Substitutions in a minibinder for a bacterial NUDIX hydrolase

A serine sits where a helix gives way to a loop in this bacterial NUDIX hydrolase, with glutamates close by on either side. A 75-residue minibinder is modelled against this patch and a neighbouring target strand. All structures and binding effects here are computed from models, and none is measured.

Target sequence: MHDPFTGYVRVKVVCLFTHRGRLLAIDSFDPTKQQHFWVPIGGRVEFGETSSQAIVREVREELSAEIADLKRLGVLENLFTFDGGEGHEIVFVYDARFVDGAMYEADLVSGLEGEEPFTAHWIGPLVPAHDRPLYPDGLADLISDGGA

Starting binder: MIKFEKLPLGAYWSEDYPFEINGIKTTIRSIIFPKEPKGKPFLTIRVTTVDKKGKRKITNYRFYLTEEEVEELIR

Predicted starting complex, target first:
């Protein structure tokens, strides 16, 4: 099944929540590749909002969480395949912290993307996590090696 | 009546309500997110569990609200 956005360039935002050398990431699966992969928390930038507004909104909607100390780390051009389709994204990458410290103590966080449930995990070591790829490519170059 | 405190980015949080059933420690907290430019306001019931092995899980149940309902709840 093809991604309904195949043939369009999308604007996305992601946020790298890190703690003690671990990154909060969503367990995702490509059924055509038969491959699990990790992606950070994030979503689409909607018409009329900045990328920083979008990540605040996405984290609120997906994880019911407030964030602070936002810092843009960079912008990635992400060209990829997923489920047999081609994807093309411009991805704003942020650093931030959760206001509620309980997020850092959880082993598992259930979230929603729209109405689709997902599970997020603190994966680590932060880099490299070689048993499943972390997408989009280029995130590792933007992640501070913060070993805590 | 549940009392909410406003946090720096505008969300409203209740106090935690802890209890334990069958060895599972549970905490419930209500969170109100006011209207954002691109989103409807909503209430979250956040359930945090710690099972017998100490595994911590956060589950969020989201309920969309009208702006009037938000004003009523945070009054």
């Amino acid at each position: 099944m093809h991604d309904p956005f195949t043939g369009y360039v999308r604007v996305k935002v992601v946020c790298l929540f890190t703690h003690r050398g671990r990154l909060l990431a969503i367990d995702s699966f490509d059924p055509t590749k038969q491959q699990h992969f990790w992606v950070p928390i994030g979503g689409r930038v909607e018409f009329g909002e900045t990328s920083s507004q979008a990540i605040v909104r996405e984290v609120r909607e997906e994880l019911s969480a407030e964030i602070a100390d936002l810092k843009r780390l960079g912008v990635l051009e992400n060209l990829f395949t997923f489920d047999g389709g081609e994807g093309h994204e411009i991805v704003f990458v942020y650093d931030a912290r959760f206001v509620d410290g309980a997020m850092y103590e959880a082993d598992l966080v259930s979230g929603l993307e729209g109405e689709e449930p997902f599970t997020a995990h603190w994966i680590g070591p932060l880099v490299p996590a070689h048993d499943r790829p972390l997408y989009p490519d280029g995130l590792a170059d933007l992640i501070s090696d913060g070993g805590a | 009546m549940i009392k909410f405190e406003k946090l720096p980015l505008g969300a409203y949080w209740s106090e935690d309500y802890p209890f334990e059933i069958n060895g599972i420690k549970t905490t419930i907290r209500s969170i109100i997110f006011p209207k954002e430019p691109k989103g409807k306001p909503f209430l979250t019931i956040r359930v945090t569990t710690v099972d017998k092995k100490g595994k911590r899980k956060i589950t969020n149940y989201r309920f969309y609200l009208t702006e009037e309902e938000v004003e009523e709840l945070i009054r």

Substitutions are always in the binder. Each trial is compared with the reference, the best design so far, which begins as the starting binder.

Trial 1. Problem: Binder Arg46, on strand 5, hydrogen-bonds to the backbone of target Leu63 and Ser64 and forms a salt bridge with Asp100. Binder Arg62, on strand 6, bonds to the backbone of target Glu61 and Gly114 and rests against Leu112. Were the binder to carry R46W/R62H, how would it fare? Solution: Likely far worse than the reference, which stays. No reliable binding arrangement emerges. Neither ring can reproduce arginine's reach and multiple hydrogen bonds, though this trial cannot separate their effects.

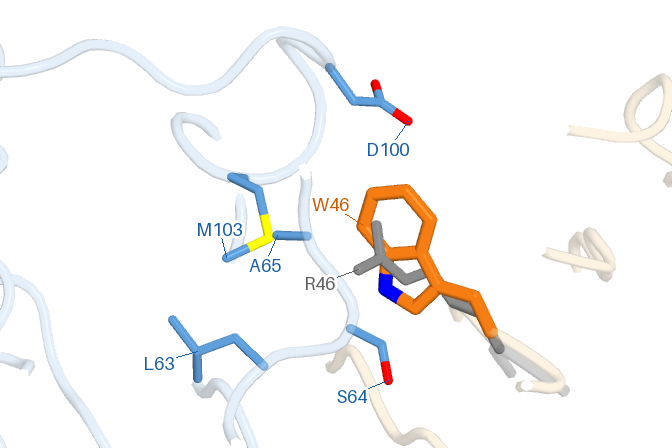
R46W near target Leu63, Ser64 and Asp100, with the old side chain gray, the new one orange and target residues blue. Each close-up shows one of several predicted models, with close polar atoms joined by dashes; some don't hold up in repeat predictions, and the text doesn't count them.

Trial 2. Problem: Binder Ile28, on strand 4, has no lasting target contact, while Lys57, on strand 6, lies against target Leu108. Tighter or looser binding after I28L/K57R? Solution: Neither, by prediction, and the reference stands. Leu28 also stays clear of the target, and Arg57 still meets Leu108. Both substitutions conserve the side chain's character.

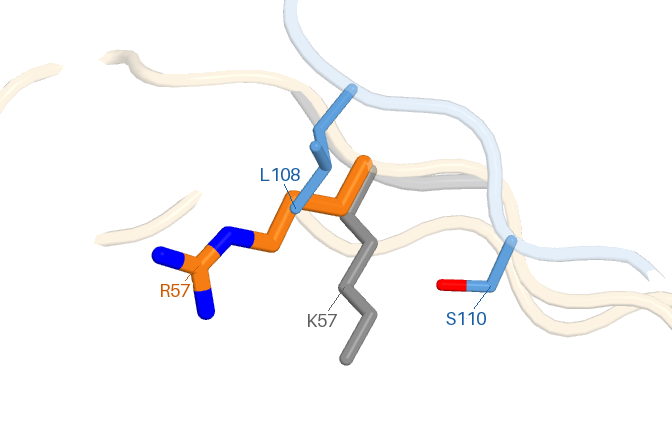
K57R beside target Leu108 and Ser110.

Trial 3. Problem: Binder Arg46 links the target's Leu63 and Ser64 backbone with Asp100. If R46Y were the only difference, would binding remain the same? Solution: No, it is predicted to fall sharply, so Arg46 stays. The model finds no convincing complex. Tyrosine has one hydroxyl and no positive charge, so it probably cannot serve both the backbone oxygens and the carboxylate.

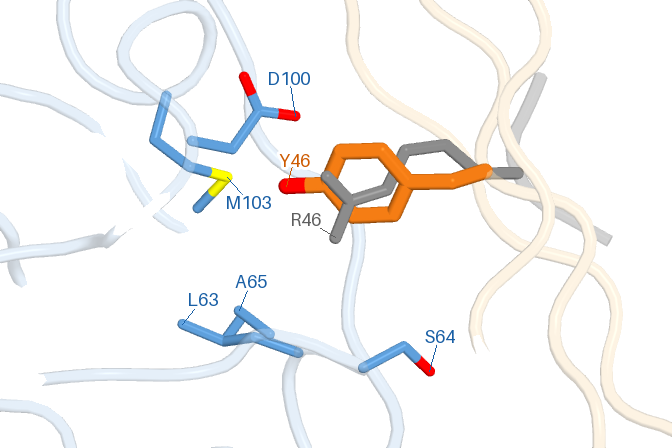
R46Y near target Leu63, Ser64 and Asp100.

Trial 4. Problem: Binder Lys57 rests on target Leu108. What does K57R alone do to recognition of the target? Solution: Predicted recognition looks essentially the same, and the reference is unchanged. Arg57 keeps the Leu108 contact and adds a hydrogen bond to target Ser110. That bond is absent in trial 2, so it may be too fleeting to matter.

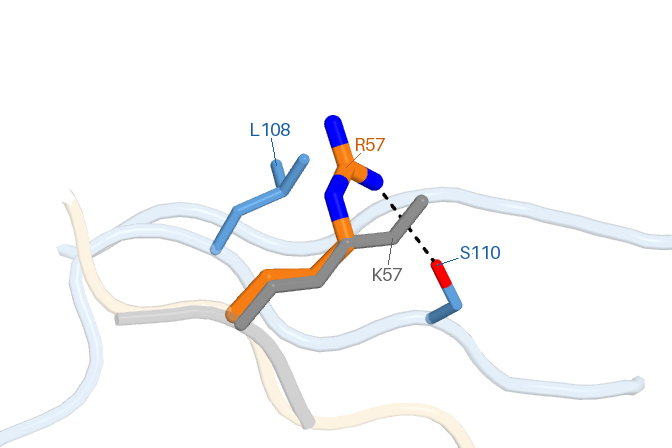
K57R with target Leu108 and Ser110.

Trial 5. Problem: Binder Lys55, on strand 6, leans against target Asp107. Does the K55R variant retain less affinity than the reference? Solution: No, it is expected to retain about the same, and Lys55 stays. Arginine makes the same contact, suggesting that either long, positive side chain suits this acidic neighbour.

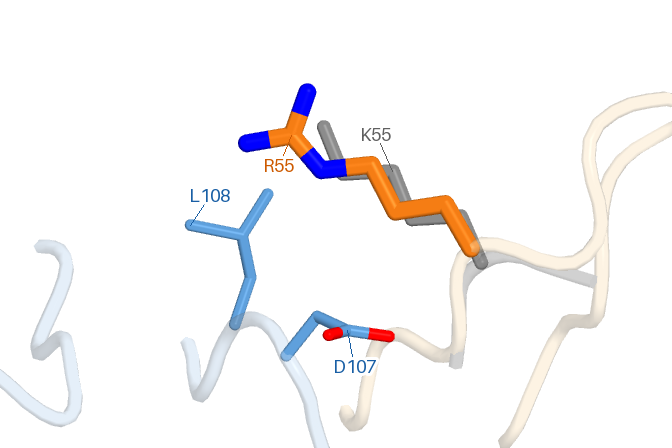
K55R near target Asp107 and Leu108.

Trial 6. Problem: Binder Thr59, on strand 6, touches target Ser110. How would a binder carrying T59R fare? Solution: Likely on par with the reference, which is kept. Arg59 still touches Ser110, while binder Phe33 loses contact with target Glu66. The added length and charge apparently find no useful partner.

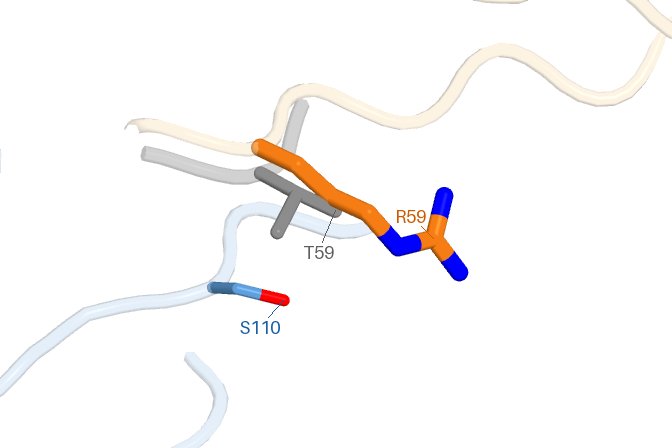
T59R beside target Ser110.

Trial 7. Problem: Binder Pro37 lies in a loop and makes no consistent target contact. Tighter or looser binding after P37L? Solution: Tighter, the prediction says, and this variant becomes the reference. Leu37 reaches target Glu49. Its longer hydrocarbon side chain may cover more surface, and removing proline's ring may also let the loop adjust.

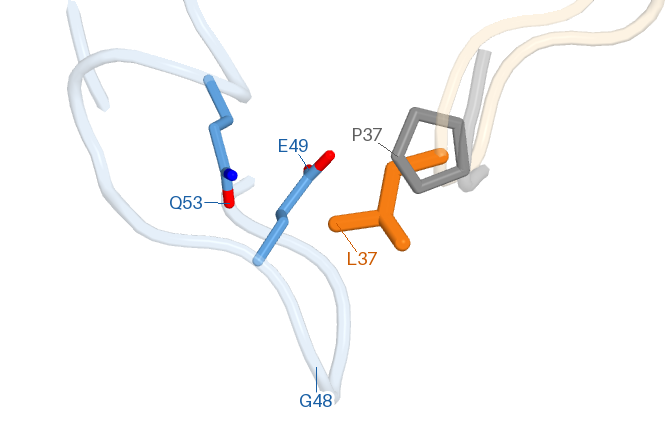
P37L near target Gly48, Glu49 and Gln53.

Trial 8. Problem: On strand 6, binder Ile58 nestles among target Met103, Ala106 and Val109, and its backbone pairs with Leu108 and Ser110. Binder Arg62 bonds to the backbone of target Glu61 and Gly114. Would binding remain the same with I58R/R62P? Solution: No, a large decrease is predicted, and both are discarded. No dependable complex is modelled. Arginine would put a charge in a nonpolar niche, while proline would remove Arg62's bonds and could distort the strand. Either might suffice.

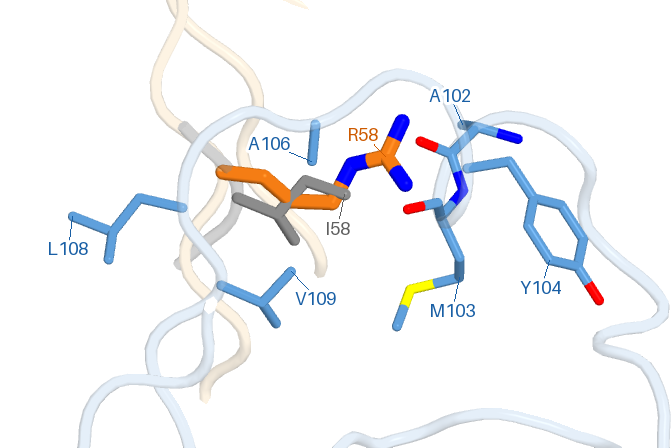
I58R near target Met103, Ala106 and Val109, with the variant laid onto the earlier design's pose.

Trial 9. Problem: Binder Arg56, on strand 6, lies against target Glu105 and Ala106 and pairs its backbone with Asp107 and Leu108. Binder Arg62 engages target Glu61, Leu112 and Gly114. How does R56F/R62Y affect recognition? Solution: Recognition suffers greatly in the prediction, and the reference holds. Phe56 gains target Ala102 but loses the backbone bond to Leu108. Tyr62 still touches target Leu112, but trades arginine's bonds for one to the backbone of target Glu62. Losing two positive charges beside an acidic surface may contribute, though neither substitution is isolated.

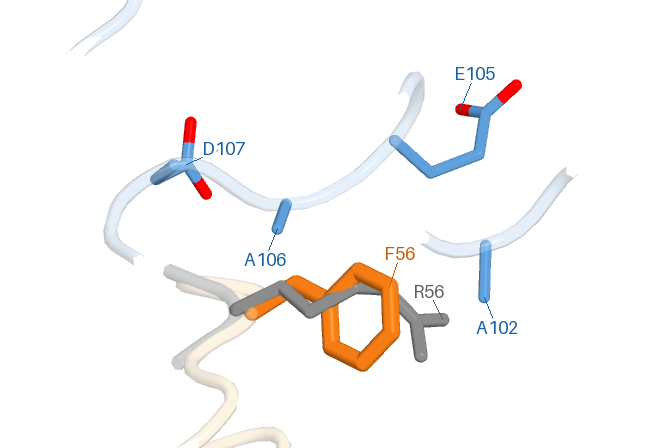
R56F beside target Ala102, Glu105, Ala106 and Asp107.

Trial 10. Problem: Binder Phe33, on strand 4, covers target Arg60 and Ser64, and binder Arg62 bonds to the target's Glu61 and Gly114 backbone. Does F33L/R62L retain less affinity? Solution: Yes, far less is predicted, so neither is adopted. The model settles on no trustworthy arrangement. Leucine lacks both phenylalanine's broad face and arginine's hydrogen-bond donors, and both losses may matter.

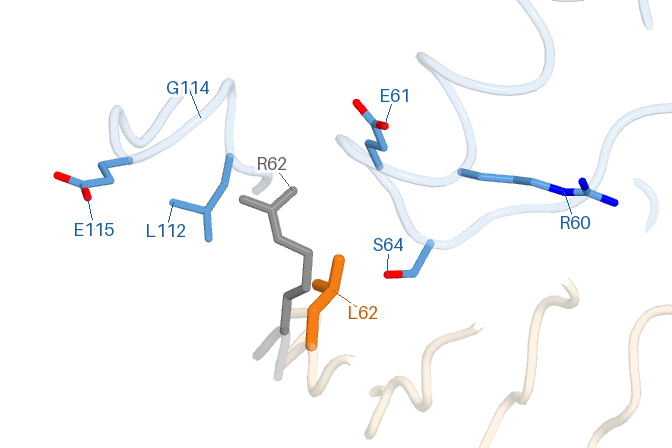
R62L near target Glu61, Leu112 and Gly114.

Trial 11. Problem: Binder Lys55 touches target Asp107. Were the binder to carry K55N, how would it fare? Solution: Likely worse than the reference, so lysine remains. Asn55 only grazes Asp107. Since arginine is tolerated here, the position seems to need length, positive charge or both.

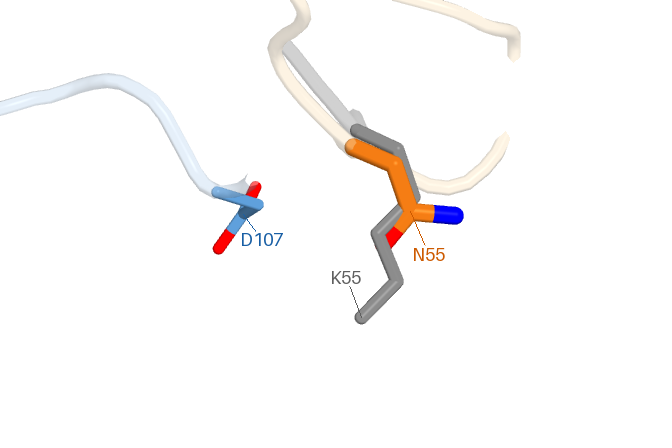
K55N beside target Asp107.

Trial 12. Problem: Binder Phe33 rests on target Arg60 and Ser64. Binder Lys38, in a loop, bonds to the backbone of target Phe47 and touches Gly48 and Glu49. Tighter or looser after F33N/K38R? Solution: Much looser, as computed, and the reference stays. Arg38 keeps the Phe47 and Glu49 contacts, but Asn33 leaves Arg60 and Ser64 and merely brushes target Glu66. Binder Leu37 also loses Glu49. The missing ring is a plausible cause, although the paired change leaves that unproven.

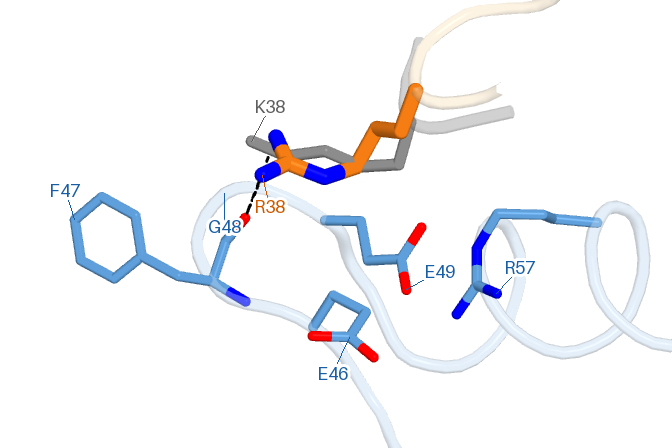
K38R near target Phe47, Gly48 and Glu49.

Trial 13. Problem: Binder Thr44, on strand 5, touches target Ser64 and hydrogen-bonds to it. If T44V were the only difference, would binding remain the same? Solution: No, predicted binding drops steeply, and Thr44 is kept. Valine still touches Ser64 but cannot bond to it, and binder Arg62 slips off target Leu112. The two side chains are nearly the same shape, which points to the hydroxyl as the important feature.

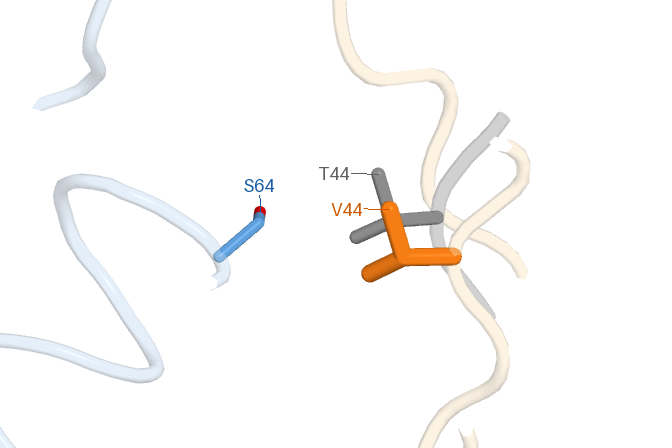
T44V beside target Ser64.

Trial 14. Problem: Binder Lys38 contacts target Phe47, Gly48 and Glu49, while Phe42, on strand 5, lies against Arg60 and Glu61 of the target helix. What does K38T/F42Y do to recognition? Solution: Modelled recognition suffers badly, and the pair is dropped. Thr38 and binder Leu37 shift to target Arg60. Tyr42 bonds to the backbone of target Arg60 and Glu61 but no longer packs against Arg60. Accommodating the hydroxyl may displace the ring, but the contacts do not settle the cause.

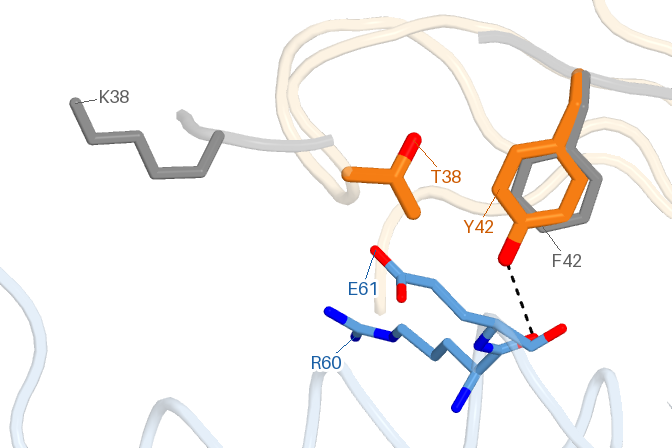
K38T/F42Y near target Arg60 and Glu61, with the old binder laid onto the new pose.

Trial 15. Problem: Binder Ala11, on strand 2, touches target Glu66 and bonds to it through its own backbone. Binder Arg62 bonds to the target's Glu61 and Gly114 backbone. Does A11Y/R62L retain less affinity? Solution: Yes, it is predicted to retain less, and the reference stands. Tyr11 touches Glu66 and Leu62 touches Glu61, both without hydrogen bonds. Binder Leu9 also loses its backbone bond to target Arg60. Packing alone apparently fails to replace these polar links.

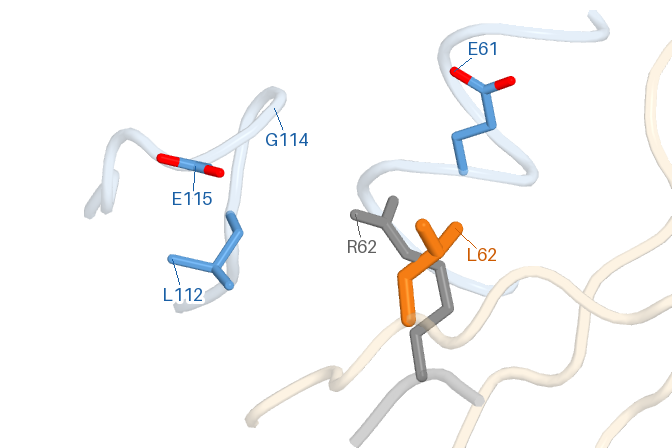
R62L near target Glu61, Leu112, Gly114 and Glu115.

Trial 16. Problem: Binder Leu9, in a loop, touches target Glu66 and makes a backbone bond to Arg60. Binder Lys57 lies on target Leu108. How would a binder carrying L9F/K57R fare? Solution: Likely better than the reference, and it takes over that role. Phe9 keeps leucine's contacts and extends to target Ala68 and Val99. Arg57 bonds to target Ser110, and binder Asn60 gains a backbone pairing there, though Leu37 loses target Glu49. K57R alone made little difference earlier, so the ring's wider nonpolar contact is the likelier source of the gain.

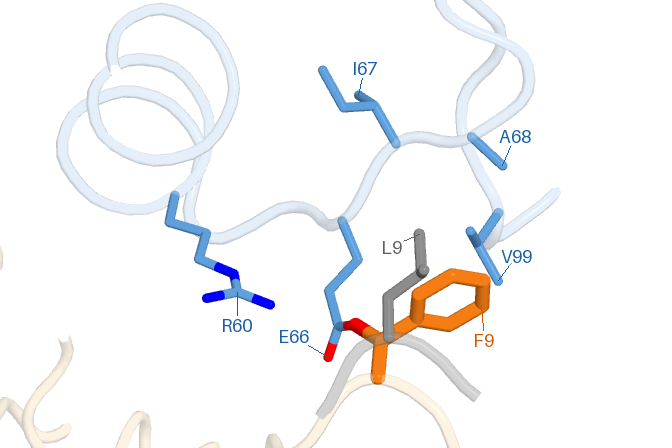
L9F near target Arg60, Glu66, Ala68 and Val99.

Trial 17. Problem: Binder Lys38 reaches target Phe47, Gly48 and Glu49, and binder Thr59 touches target Ser110. Tighter or looser after K38T/T59R? Solution: Tighter, by prediction, making this the new reference. Thr38 moves to target Arg60, which binder Leu37 now both touches and bonds to through its backbone. Binder Glu36 and Phe9 give up their links to that arginine, and Arg59 scarcely meets Ser110. With T59R neutral earlier, the rearranged loop may explain the gain. That would cast suspicion on Tyr42 in trial 14, although the backgrounds differ.

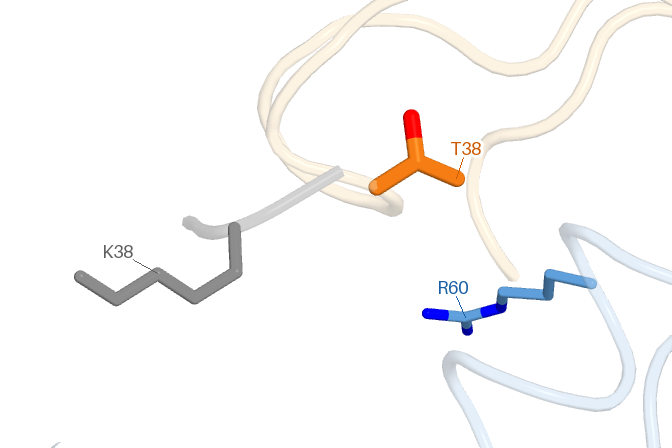
K38T beside target Arg60, with the old binder laid onto the new pose.

Trial 18. Problem: Binder Arg46 still ties the target's Leu63 and Ser64 backbone to Asp100. If R46E were the only difference, would binding remain the same? Solution: No, it is expected to decrease greatly, and Arg46 stays. No credible complex is found. Glutamate cannot donate the backbone bonds and would probably repel Asp100. Like tryptophan and tyrosine, it lacks arginine's positive, multiply bonding tip.

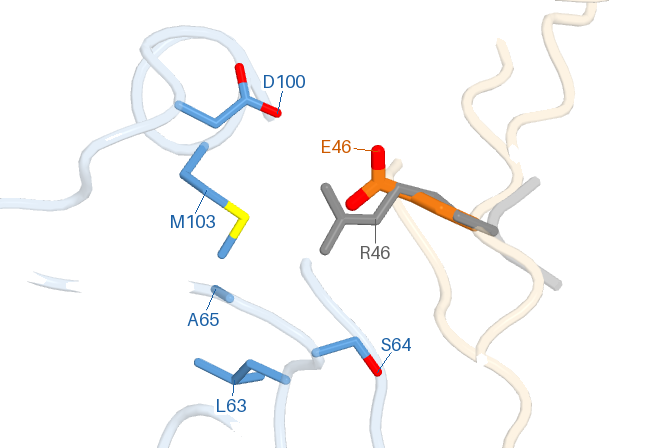
R46E near target Leu63, Ser64 and Asp100, with the variant laid onto the earlier design's pose.

Trial 19. Problem: Binder Phe33 covers target Arg60 and Ser64. Binder Asn60, on strand 6, bonds to the backbone of target Leu63 and Ser110. How does F33Y/N60D affect recognition? Solution: Predicted recognition suffers, and the reference is retained. Tyr33 adds bonds to target Glu66 and the Ala65 backbone, but Asp60 keeps only glancing contacts. Binder Arg46 loses its salt bridge, and Arg62 loses bonds to target Leu112 and Gly114. Aspartate's inability to donate side-chain hydrogen bonds is a plausible cause, though it is not tested alone.

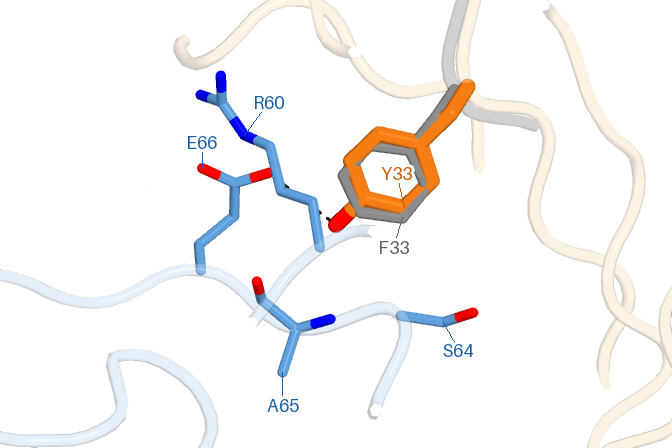
F33Y near target Arg60, Ser64, Ala65 and Glu66.

The best design overall comes from trial 17 and carries L9F/P37L/K38T/K57R/T59R. It is predicted to bind far better than the starting binder, with a confidently modelled interface.

Final binder: MIKFEKLPFGAYWSEDYPFEINGIKTTIRSIIFPKELTGKPFLTIRVTTVDKKGKRRIRNYRFYLTEEEVEELIR

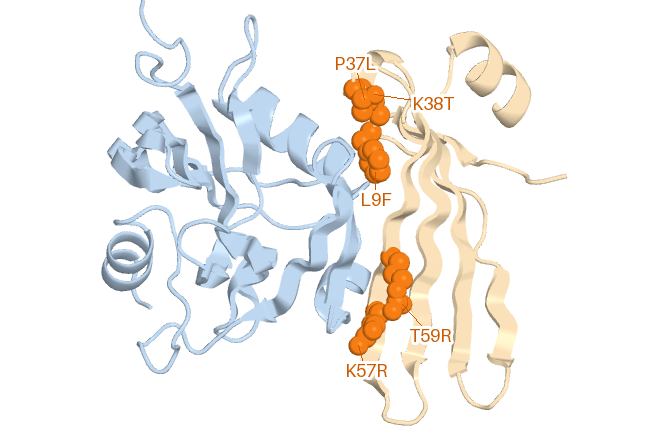
The whole final complex, with the target pale blue, the binder pale orange and side chains that differ from the start as orange spheres.

The predictions favor a binder that supplies hydrogen bonds around target Leu63 and Ser64. The clearest needs are arginine at binder position 46, also paired with target Asp100, and threonine's hydroxyl at 44. Evidence from paired substitutions supports keeping Asn60 and Arg62 for their bonds to the target backbone.

Along strand 6, the models favor backbone pairing with target Asp107, Leu108 and Ser110 through binder Arg56, Ile58 and Asn60, with nonpolar Ile58 against target Met103, Ala106 and Val109. Position 55 suits a long, positive side chain, while 57 and 59 are more permissive. Binder Phe33, Phe42, Leu37 and Thr38 gather around target Arg60, and Phe9 extends toward target Val99.

The predictions argue against replacing Arg46 or Arg62, removing the hydroxyl at 44 or shortening position 55. More tentatively, they disfavor charge at 58, acid at 60, a small residue at 33 and tyrosine at 42, even when a substitution brings new hydrogen bonds.